The target, UPF0102 protein ENH93_03745 from Gammaproteobacteria, has the sequence: MKPNDNTRHQSGPQPVAPAKRRATGLAHEVLAAQYLTRQGLHLIESNFNCRVGEIDLIMKDEDTLVFVEVRYRTRADFMDPVTSVDYRKQKKLLRSATTYLKYRGLTDRVPCRIDVLGIRQSGRQGETEFNWIKNAIQQRY

The starting binder, a nanobody (VHH), has the sequence: QVQLQESGGGLVQAGGSLRLSCAASGSISSKNMFGWYRQAPGKQREFVAISGPDYTLYAGSVKGRFTISRDNAKNTVYLQMNSLEPEDTAVYYCNVLVGRTLYWGQGTQVTVSA

Backbone model:
Amino acid sequence: MKPNDNTRHQSGPQPVAPAKRRATGLAHEVLAAQYLTRQGLHLIESNFNCRVGEIDLIMKDEDTLVFVEVRYRTRADFMDPVTSVDYRKQKKLLRSATTYLKYRGLTDRVPCRIDVLGIRQSGRQGETEFNWIKNAIQQRY
Amino acid sequence: QVQLQESGGGLVQAGGSLRLSCAASGSISSKNMFGWYRQAPGKQREFVAISGPDYTLYAGSVKGRFTISRDNAKNTVYLQMNSLEPEDTAVYYCNVLVGRTLYWGQGTQVTVSA
Repeated sequence: MKPNDNTRHQSGPQPVAPAKRRATGLAHEVLAAQYLTRQGLHLIESNFNCRVGEIDLIMKDEDTLVFVEVRYRTRADFMDPVTSVDYRKQKKLLRSATTYLKYRGLTDRVPCRIDVLGIRQSGRQGETEFNWIKNAIQQRY
Repeated sequence: QVQLQESGGGLVQAGGSLRLSCAASGSISSKNMFGWYRQAPGKQREFVAISGPDYTLYAGSVKGRFTISRDNAKNTVYLQMNSLEPEDTAVYYCNVLVGRTLYWGQGTQVTVSA
């Protein structure tokens, strides 16, 4: 498998600039990257956008490419972050991941998965909590 | 539970230096990741630096001017800030990741005058 030759997007693990999404979601992608990097993942890219959708984080877990949807919401969404990603959003994420793989020449060349990471600020300013669900979104047959 | 106490903020002229400290209490080891973030008035909180178990990362805007370091014996992380500019004016927050919870300090004000 040959990596894309023309890219500066494949820097080492580090937080990157905020996403081009709604303002309310931007800061939490940086916190998500901090959390996941401590869990052993390496940041490949953030805020990938294409015509069919967007991907918040693209990480590497050893040989596996991990697409991460970041959710920060009320406590209910945090405790069950997979259900907070509705079917329409799940389909967009699957299409965006497929588009990313094609763009990078990685289709059928690397194992991949889609994770959901819930983020909640406590009612007090002193704590941010994470809830990481691995392989949370899968293509249905 | 973990509590963090920042100190070392204050008023400094452009070109000057400050050293921020963040002392952590509770069950903390050399394996825990510390971070510094900052928030200017009217802006979102932004990343400054991270000290992980065996690596450090810096925001591009502070690389070469700021240095994060830690003293594991004292459970304290530091941010040495050199060549300060007015744009560095912000409340600086430290944090530490323990398990699945990121604990934040209360912040310390840094003001850089022209």

The site combines a target helix, including Val30, Leu31, Gln34, Tyr35, Thr37 and Arg38, with a largely extended segment from Gly126 to Phe130. The binder's CDR3 and framework Trp104 pair with this segment, backbone to backbone, while framework and CDR side chains cover the helix. Numbering is sequential along each chain, not by an antibody scheme. All structures and outcomes come from a predictive model and may not reflect real binding.

The first round puts glutamate in place of the binder's Asn32 (CDR1) and asparagine in place of Arg100 (CDR3), and is predicted to outperform the starting design. Position 32, previously without a stable partner, forms a salt bridge with target Arg38, although binder Pro53 loses contact with that arginine. Asn100 keeps the backbone bond to target Phe130 and adds packing and a hydrogen bond with target Tyr35. Either gain could be responsible. Both substitutions enter the reference, the best design so far, on which each new round builds.

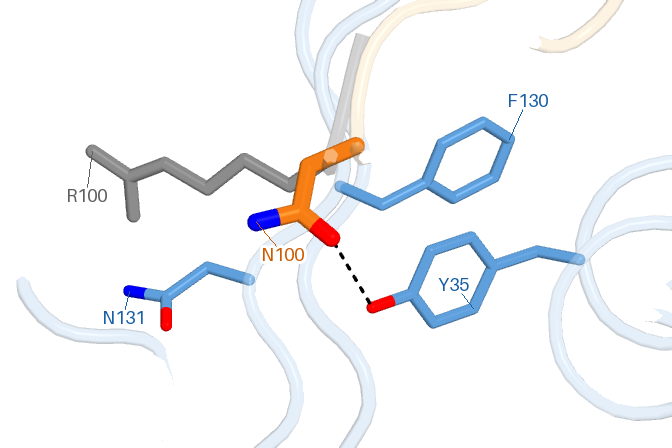
Asparagine (orange) in place of Arg100 (gray), with target Tyr35, Phe130 and Asn131 (blue). The close-ups each come from a single predicted structure, whose polar contacts are dashed; a bond that most other predictions lack is treated as absent in the text.

Serine in place of Gly99, in CDR3, comes next, and the prediction is much reduced binding. Both residues only graze target Tyr35 and Gln39, so local contacts do not explain the result, though binder Lys31 loses its backbone hydrogen bond to target Arg38. The loop may need a conformation that glycine adopts more easily.

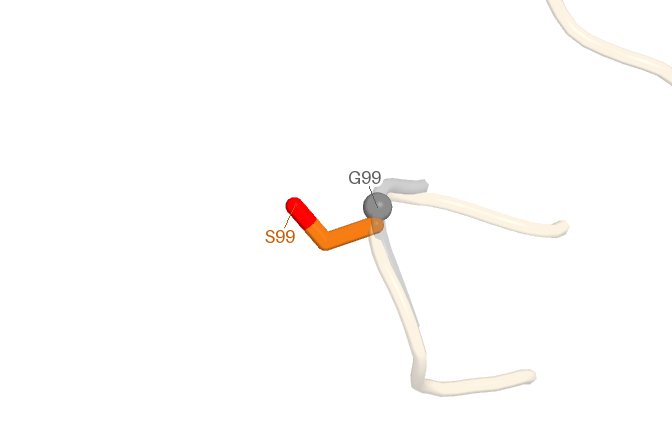
Serine in place of Gly99, with the earlier binder laid onto the new pose.

With leucine in place of Asn95, at the base of CDR3, affinity is expected to fall sharply. The asparagine hydrogen-bonds to target Gln34, and the variant cannot be placed reliably on the target. Leucine is similar in size but has no amide, so it probably leaves the glutamine short of a polar partner.

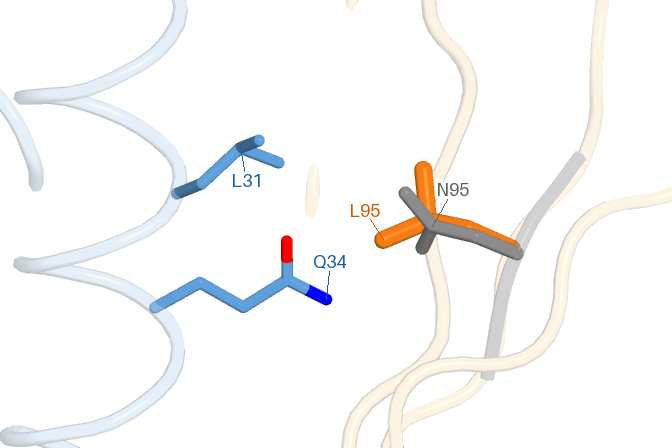
Leucine in place of Asn95, overlaid on the reference pose, with target Leu31 and Gln34.

Arginine in place of Lys31, in CDR1, is predicted to roughly match the reference. The hydrogen bond to target Arg38 comes from the binder's backbone and persists, which presumably makes the two basic side chains interchangeable. Lysine is retained.

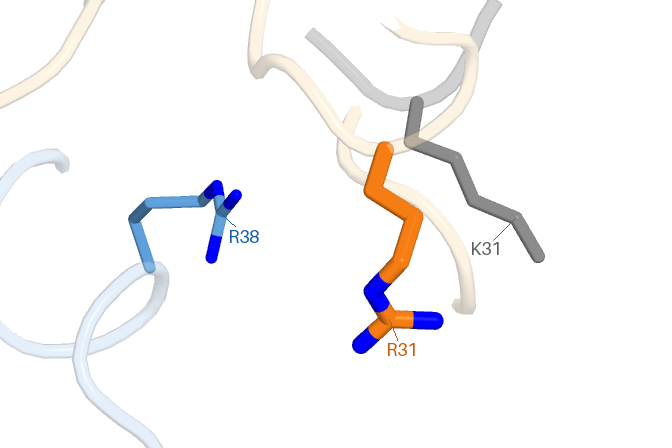
Arginine in place of Lys31, with target Arg38.

The fifth round examines tyrosine in place of Glu32 (CDR1) and glycine in place of Leu102 (CDR3), and computed binding weakens. The neutral tyrosine cannot keep the salt bridge and only brushes target Arg38, which also loses its contacts with binder Lys31 and Leu97. Glycine preserves the backbone bond to target Thr128 but has no side chain to rest against that residue or target Phe130. Either loss could matter, and packing gained elsewhere apparently does not compensate.

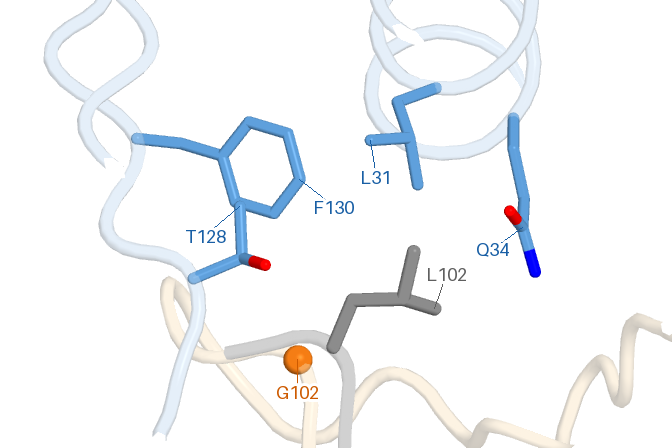
Glycine in place of Leu102, with target Leu31, Gln34, Thr128 and Phe130.

Given glutamine in place of Tyr55 (CDR2) and serine in place of Leu97 (CDR3), predicted affinity drops steeply. Position 55 trades packing against target Thr37 for a hydrogen bond to the backbone of target Leu43. The leucine lies against target Tyr35, Arg38 and Phe130, whereas serine reaches only the arginine, and the binder shifts. A small polar residue plausibly suits this aromatic surface poorly, although its effect is not isolated.

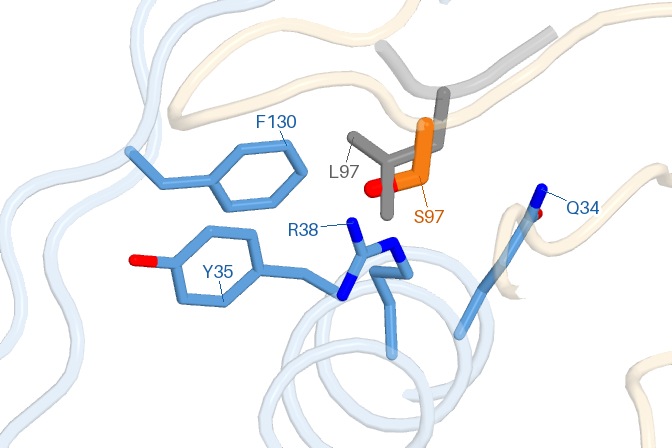
Serine in place of Leu97, with target Gln34, Tyr35, Arg38 and Phe130.

Methionine in place of Leu57 (CDR2), with arginine in place of Asn95 (CDR3), is predicted to underperform the reference by a wide margin. No dependable bound arrangement emerges. Since Leu57 has no lasting target contact, suspicion falls on the long, charged arginine replacing a compact partner of target Gln34, but the methionine cannot be excluded.

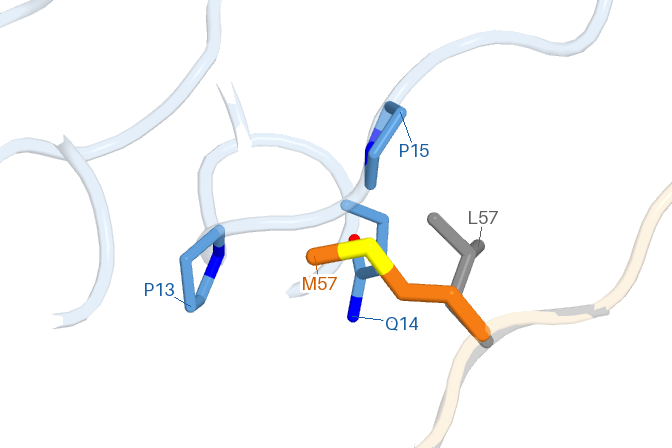
Methionine in place of Leu57, overlaid on the reference pose, with target Pro13, Gln14 and Pro15.

The eighth round examines asparagine in place of Met33, in CDR1, and the prediction is enhanced binding. Methionine lies across target Gln34, Thr37 and Arg38. The shorter asparagine concentrates on that glutamine, packing against it and hydrogen-bonding to both its backbone and its side chain. These bonds appear to outweigh the lost packing, including that of binder Tyr55, which now meets target Thr37 through a hydrogen bond. Asn33 joins the reference.

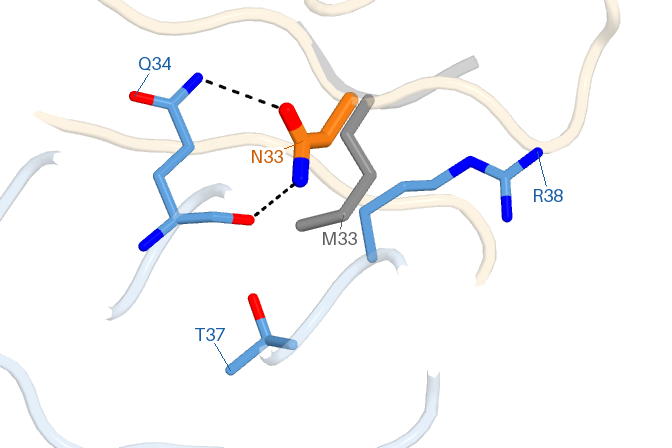
Asparagine in place of Met33, with target Gln34, Thr37 and Arg38.

With asparagine in place of Ile50 and threonine in place of Asp54, both in CDR2, affinity is expected to decrease greatly. In the reference, Ile50 rests against target Gln34, while Asp54 has no consistent partner on the target. The variant's placement is too uncertain for its contacts to be read, so lost nonpolar packing at position 50 is only a possible cause.

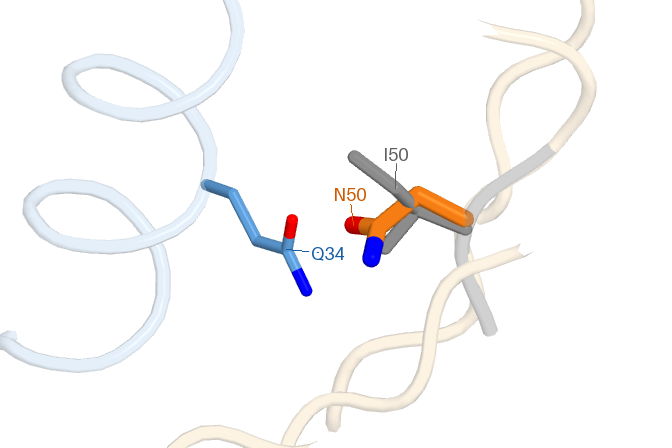
Asparagine in place of Ile50, overlaid on the reference pose, with target Gln34.

Serine in place of Ile50 (CDR2), with tyrosine in place of Leu102 (CDR3), is predicted to fall far short of the reference. Both new residues hydrogen-bond to target Gln34. The tyrosine also packs against target Leu31 and bonds to its backbone, while keeping the strand pairing. However, the binder moves, and its Asn33 and Tyr37 lose their hydrogen bonds to the glutamine. The added polar groups seem to displace an existing network instead of extending it.

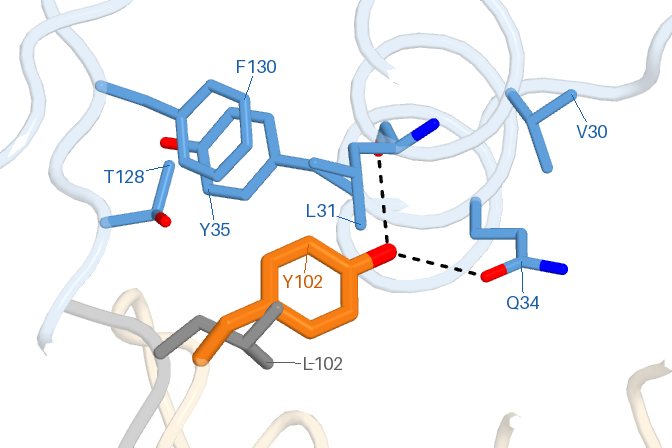
Tyrosine in place of Leu102, with target Val30, Leu31, Gln34, Tyr35, Thr128 and Phe130.

Next come aspartate in place of Glu32 and tryptophan in place of Asn33, both in CDR1, and modelled binding is much weaker. Aspartate retains the salt bridge to target Arg38. Tryptophan leans on target Thr37 and Arg38 but gives up the hydrogen bonds to target Gln34, and binder Tyr55 reverts from bonding to packing at that threonine. Position 33 is the likelier cause, in keeping with the earlier advantage of asparagine over methionine.

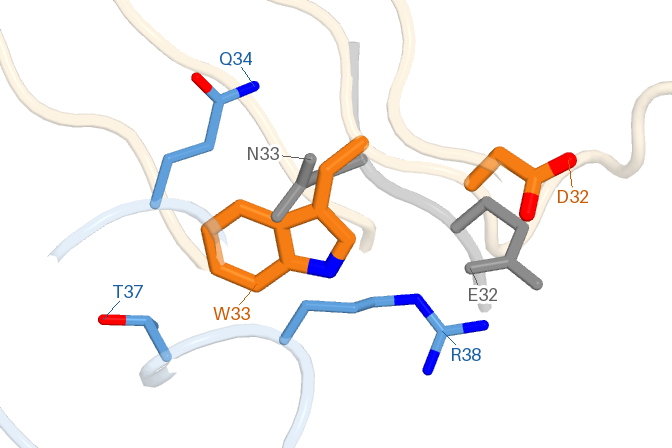
Tryptophan in place of Asn33 and aspartate in place of Glu32, with target Gln34, Thr37 and Arg38.

Given leucine in place of Ile50 and asparagine in place of Tyr55, both in CDR2, affinity is expected to decrease. Leucine still packs against target Gln34, but the short asparagine scarcely reaches target Thr37, to which the tyrosine hydrogen-bonds. Lost reach may explain the decline, though altered branching at position 50 could contribute.

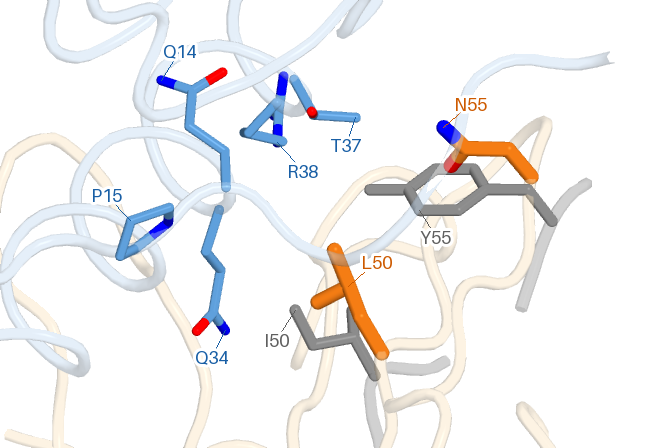
Leucine in place of Ile50 and asparagine in place of Tyr55, with target Gln14, Pro15, Gln34, Thr37 and Arg38.

Valine in place of Tyr55 (CDR2), with serine in place of Asn95 (CDR3), is predicted to stand far below the reference. The model finds no convincing placement for this variant. Valine cannot reproduce the hydrogen bond to target Thr37, and serine may be too short to reach target Gln34. Leucine, arginine and serine at position 95 all accompany the same uncertain placement, suggesting a need for asparagine's size and polarity, although only leucine is tested alone.

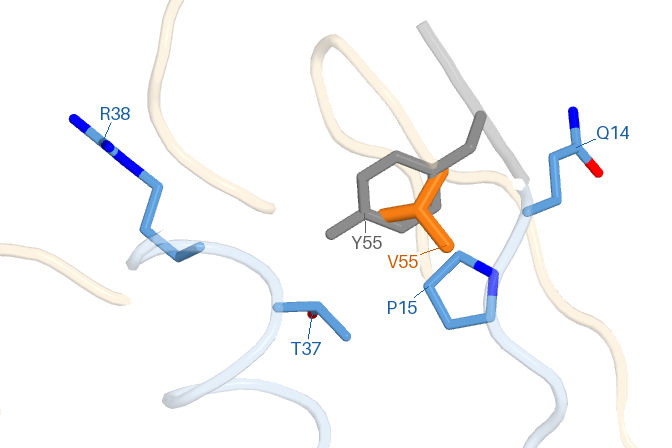
Valine in place of Tyr55, overlaid on the reference pose, with target Gln14, Pro15, Thr37 and Arg38.

The fourteenth round examines methionine in place of Asn100 and tyrosine in place of Thr101, both in CDR3, and the prediction is reduced binding. Both new side chains settle against target Glu129, and the backbone bond to target Phe130 survives. The hydrogen bond to target Tyr35 disappears, as does the packing of binder positions 101 and 104 against target Glu127. The new contacts are apparently a poor exchange.

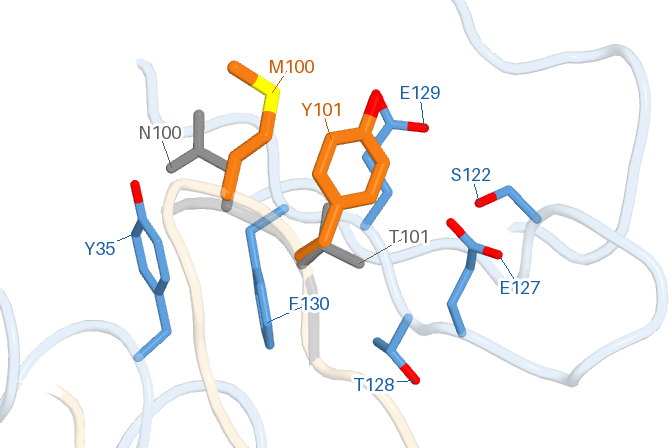
Methionine in place of Asn100 and tyrosine in place of Thr101, with target Tyr35, Ser122, Glu127, Thr128, Glu129 and Phe130.

With arginine in place of Leu57 (CDR2) and valine in place of Leu97 (CDR3), affinity is expected to increase. Position 57, previously unengaged, makes only glancing contact with target Ala33 and Leu43. Valine stays against target Tyr35 and Arg38 and exchanges target Phe130 for Gln34, while binder Tyr55 returns from hydrogen bonding to packing at target Thr37. A compact nonpolar residue may fit the helix better, but the contributions cannot be separated. Both substitutions are carried forward.

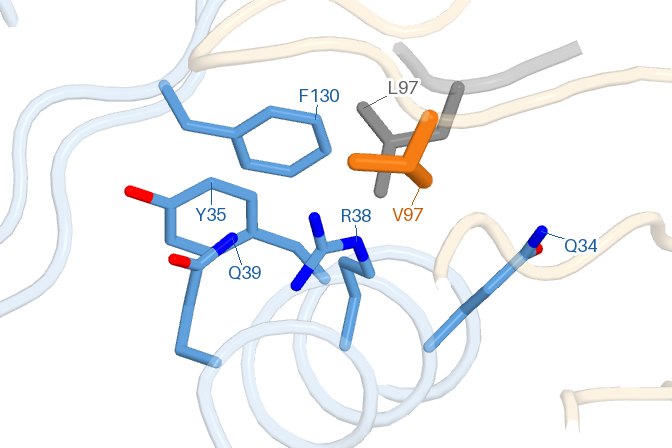
Valine in place of Leu97, with target Gln34, Tyr35, Arg38, Gln39 and Phe130.

Isoleucine in place of Thr101, in CDR3, is predicted to stand about level with the reference. Both β-branched residues lie against target Glu127, suggesting that the threonine hydroxyl contributes little. Threonine stays.

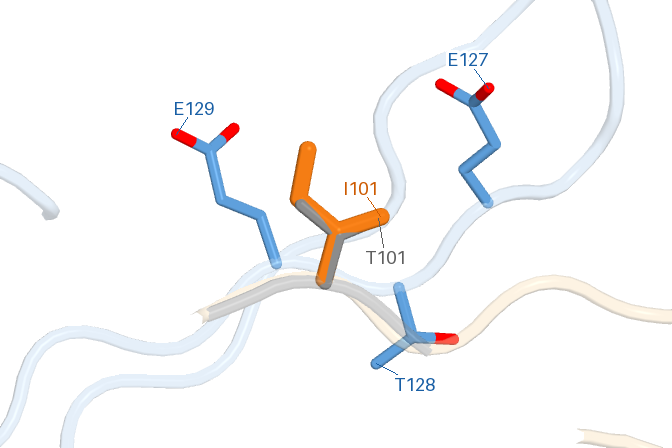
Isoleucine in place of Thr101, with target Glu127, Thr128 and Glu129.

The best design overall comes from the fifteenth round and carries Glu32, Asn33, Arg57, Val97 and Asn100. It is predicted to be far better than the start, with a confidently modelled interface, and its sequence is: QVQLQESGGGLVQAGGSLRLSCAASGSISSKENFGWYRQAPGKQREFVAISGPDYTRYAGSVKGRFTISRDNAKNTVYLQMNSLEPEDTAVYYCNVVVGNTLYWGQGTQVTVSA

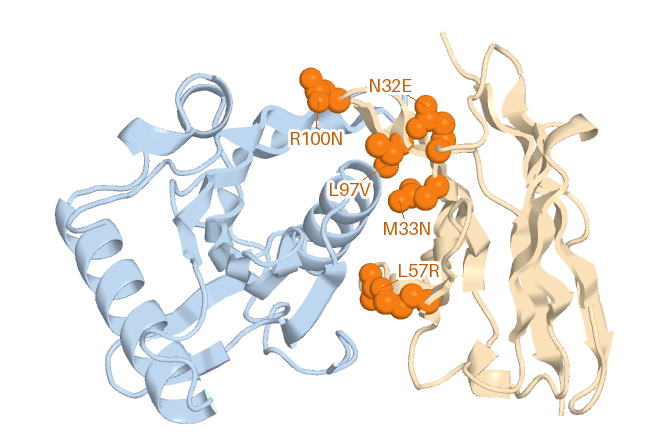
The final complex, with the target pale blue, the binder pale orange and the side chains that differ from the start as orange spheres.

The predictions favor a binder organized around target Gln34, with hydrogen bonds from binder Asn33, Tyr37 and Asn95 and nonpolar packing from Ile50 and Val97. Further along the helix, they favor an acidic residue at binder position 32 facing target Arg38, a small amide at 100 facing target Tyr35, and tyrosine at 55 reaching target Thr37, although these preferences rest on paired substitutions. The framework aromatics Tyr37, Phe47 and Trp104, never varied here, cover target Val30 and Leu31. Binder positions 100, 102 and 104 pair with the backbone of the target's extended segment, with leucine at 102 adding nonpolar contact.

Conservative changes appear tolerated at binder positions 31 and 101. The predictions argue against replacing Asn95 or Gly99, placing a bulky residue at 33, or introducing small polar residues at 50 or 97, and neither glycine nor tyrosine fares well at 102 in the combinations tried. New hydrogen bonds appear to help when they leave the existing network around target Gln34 intact.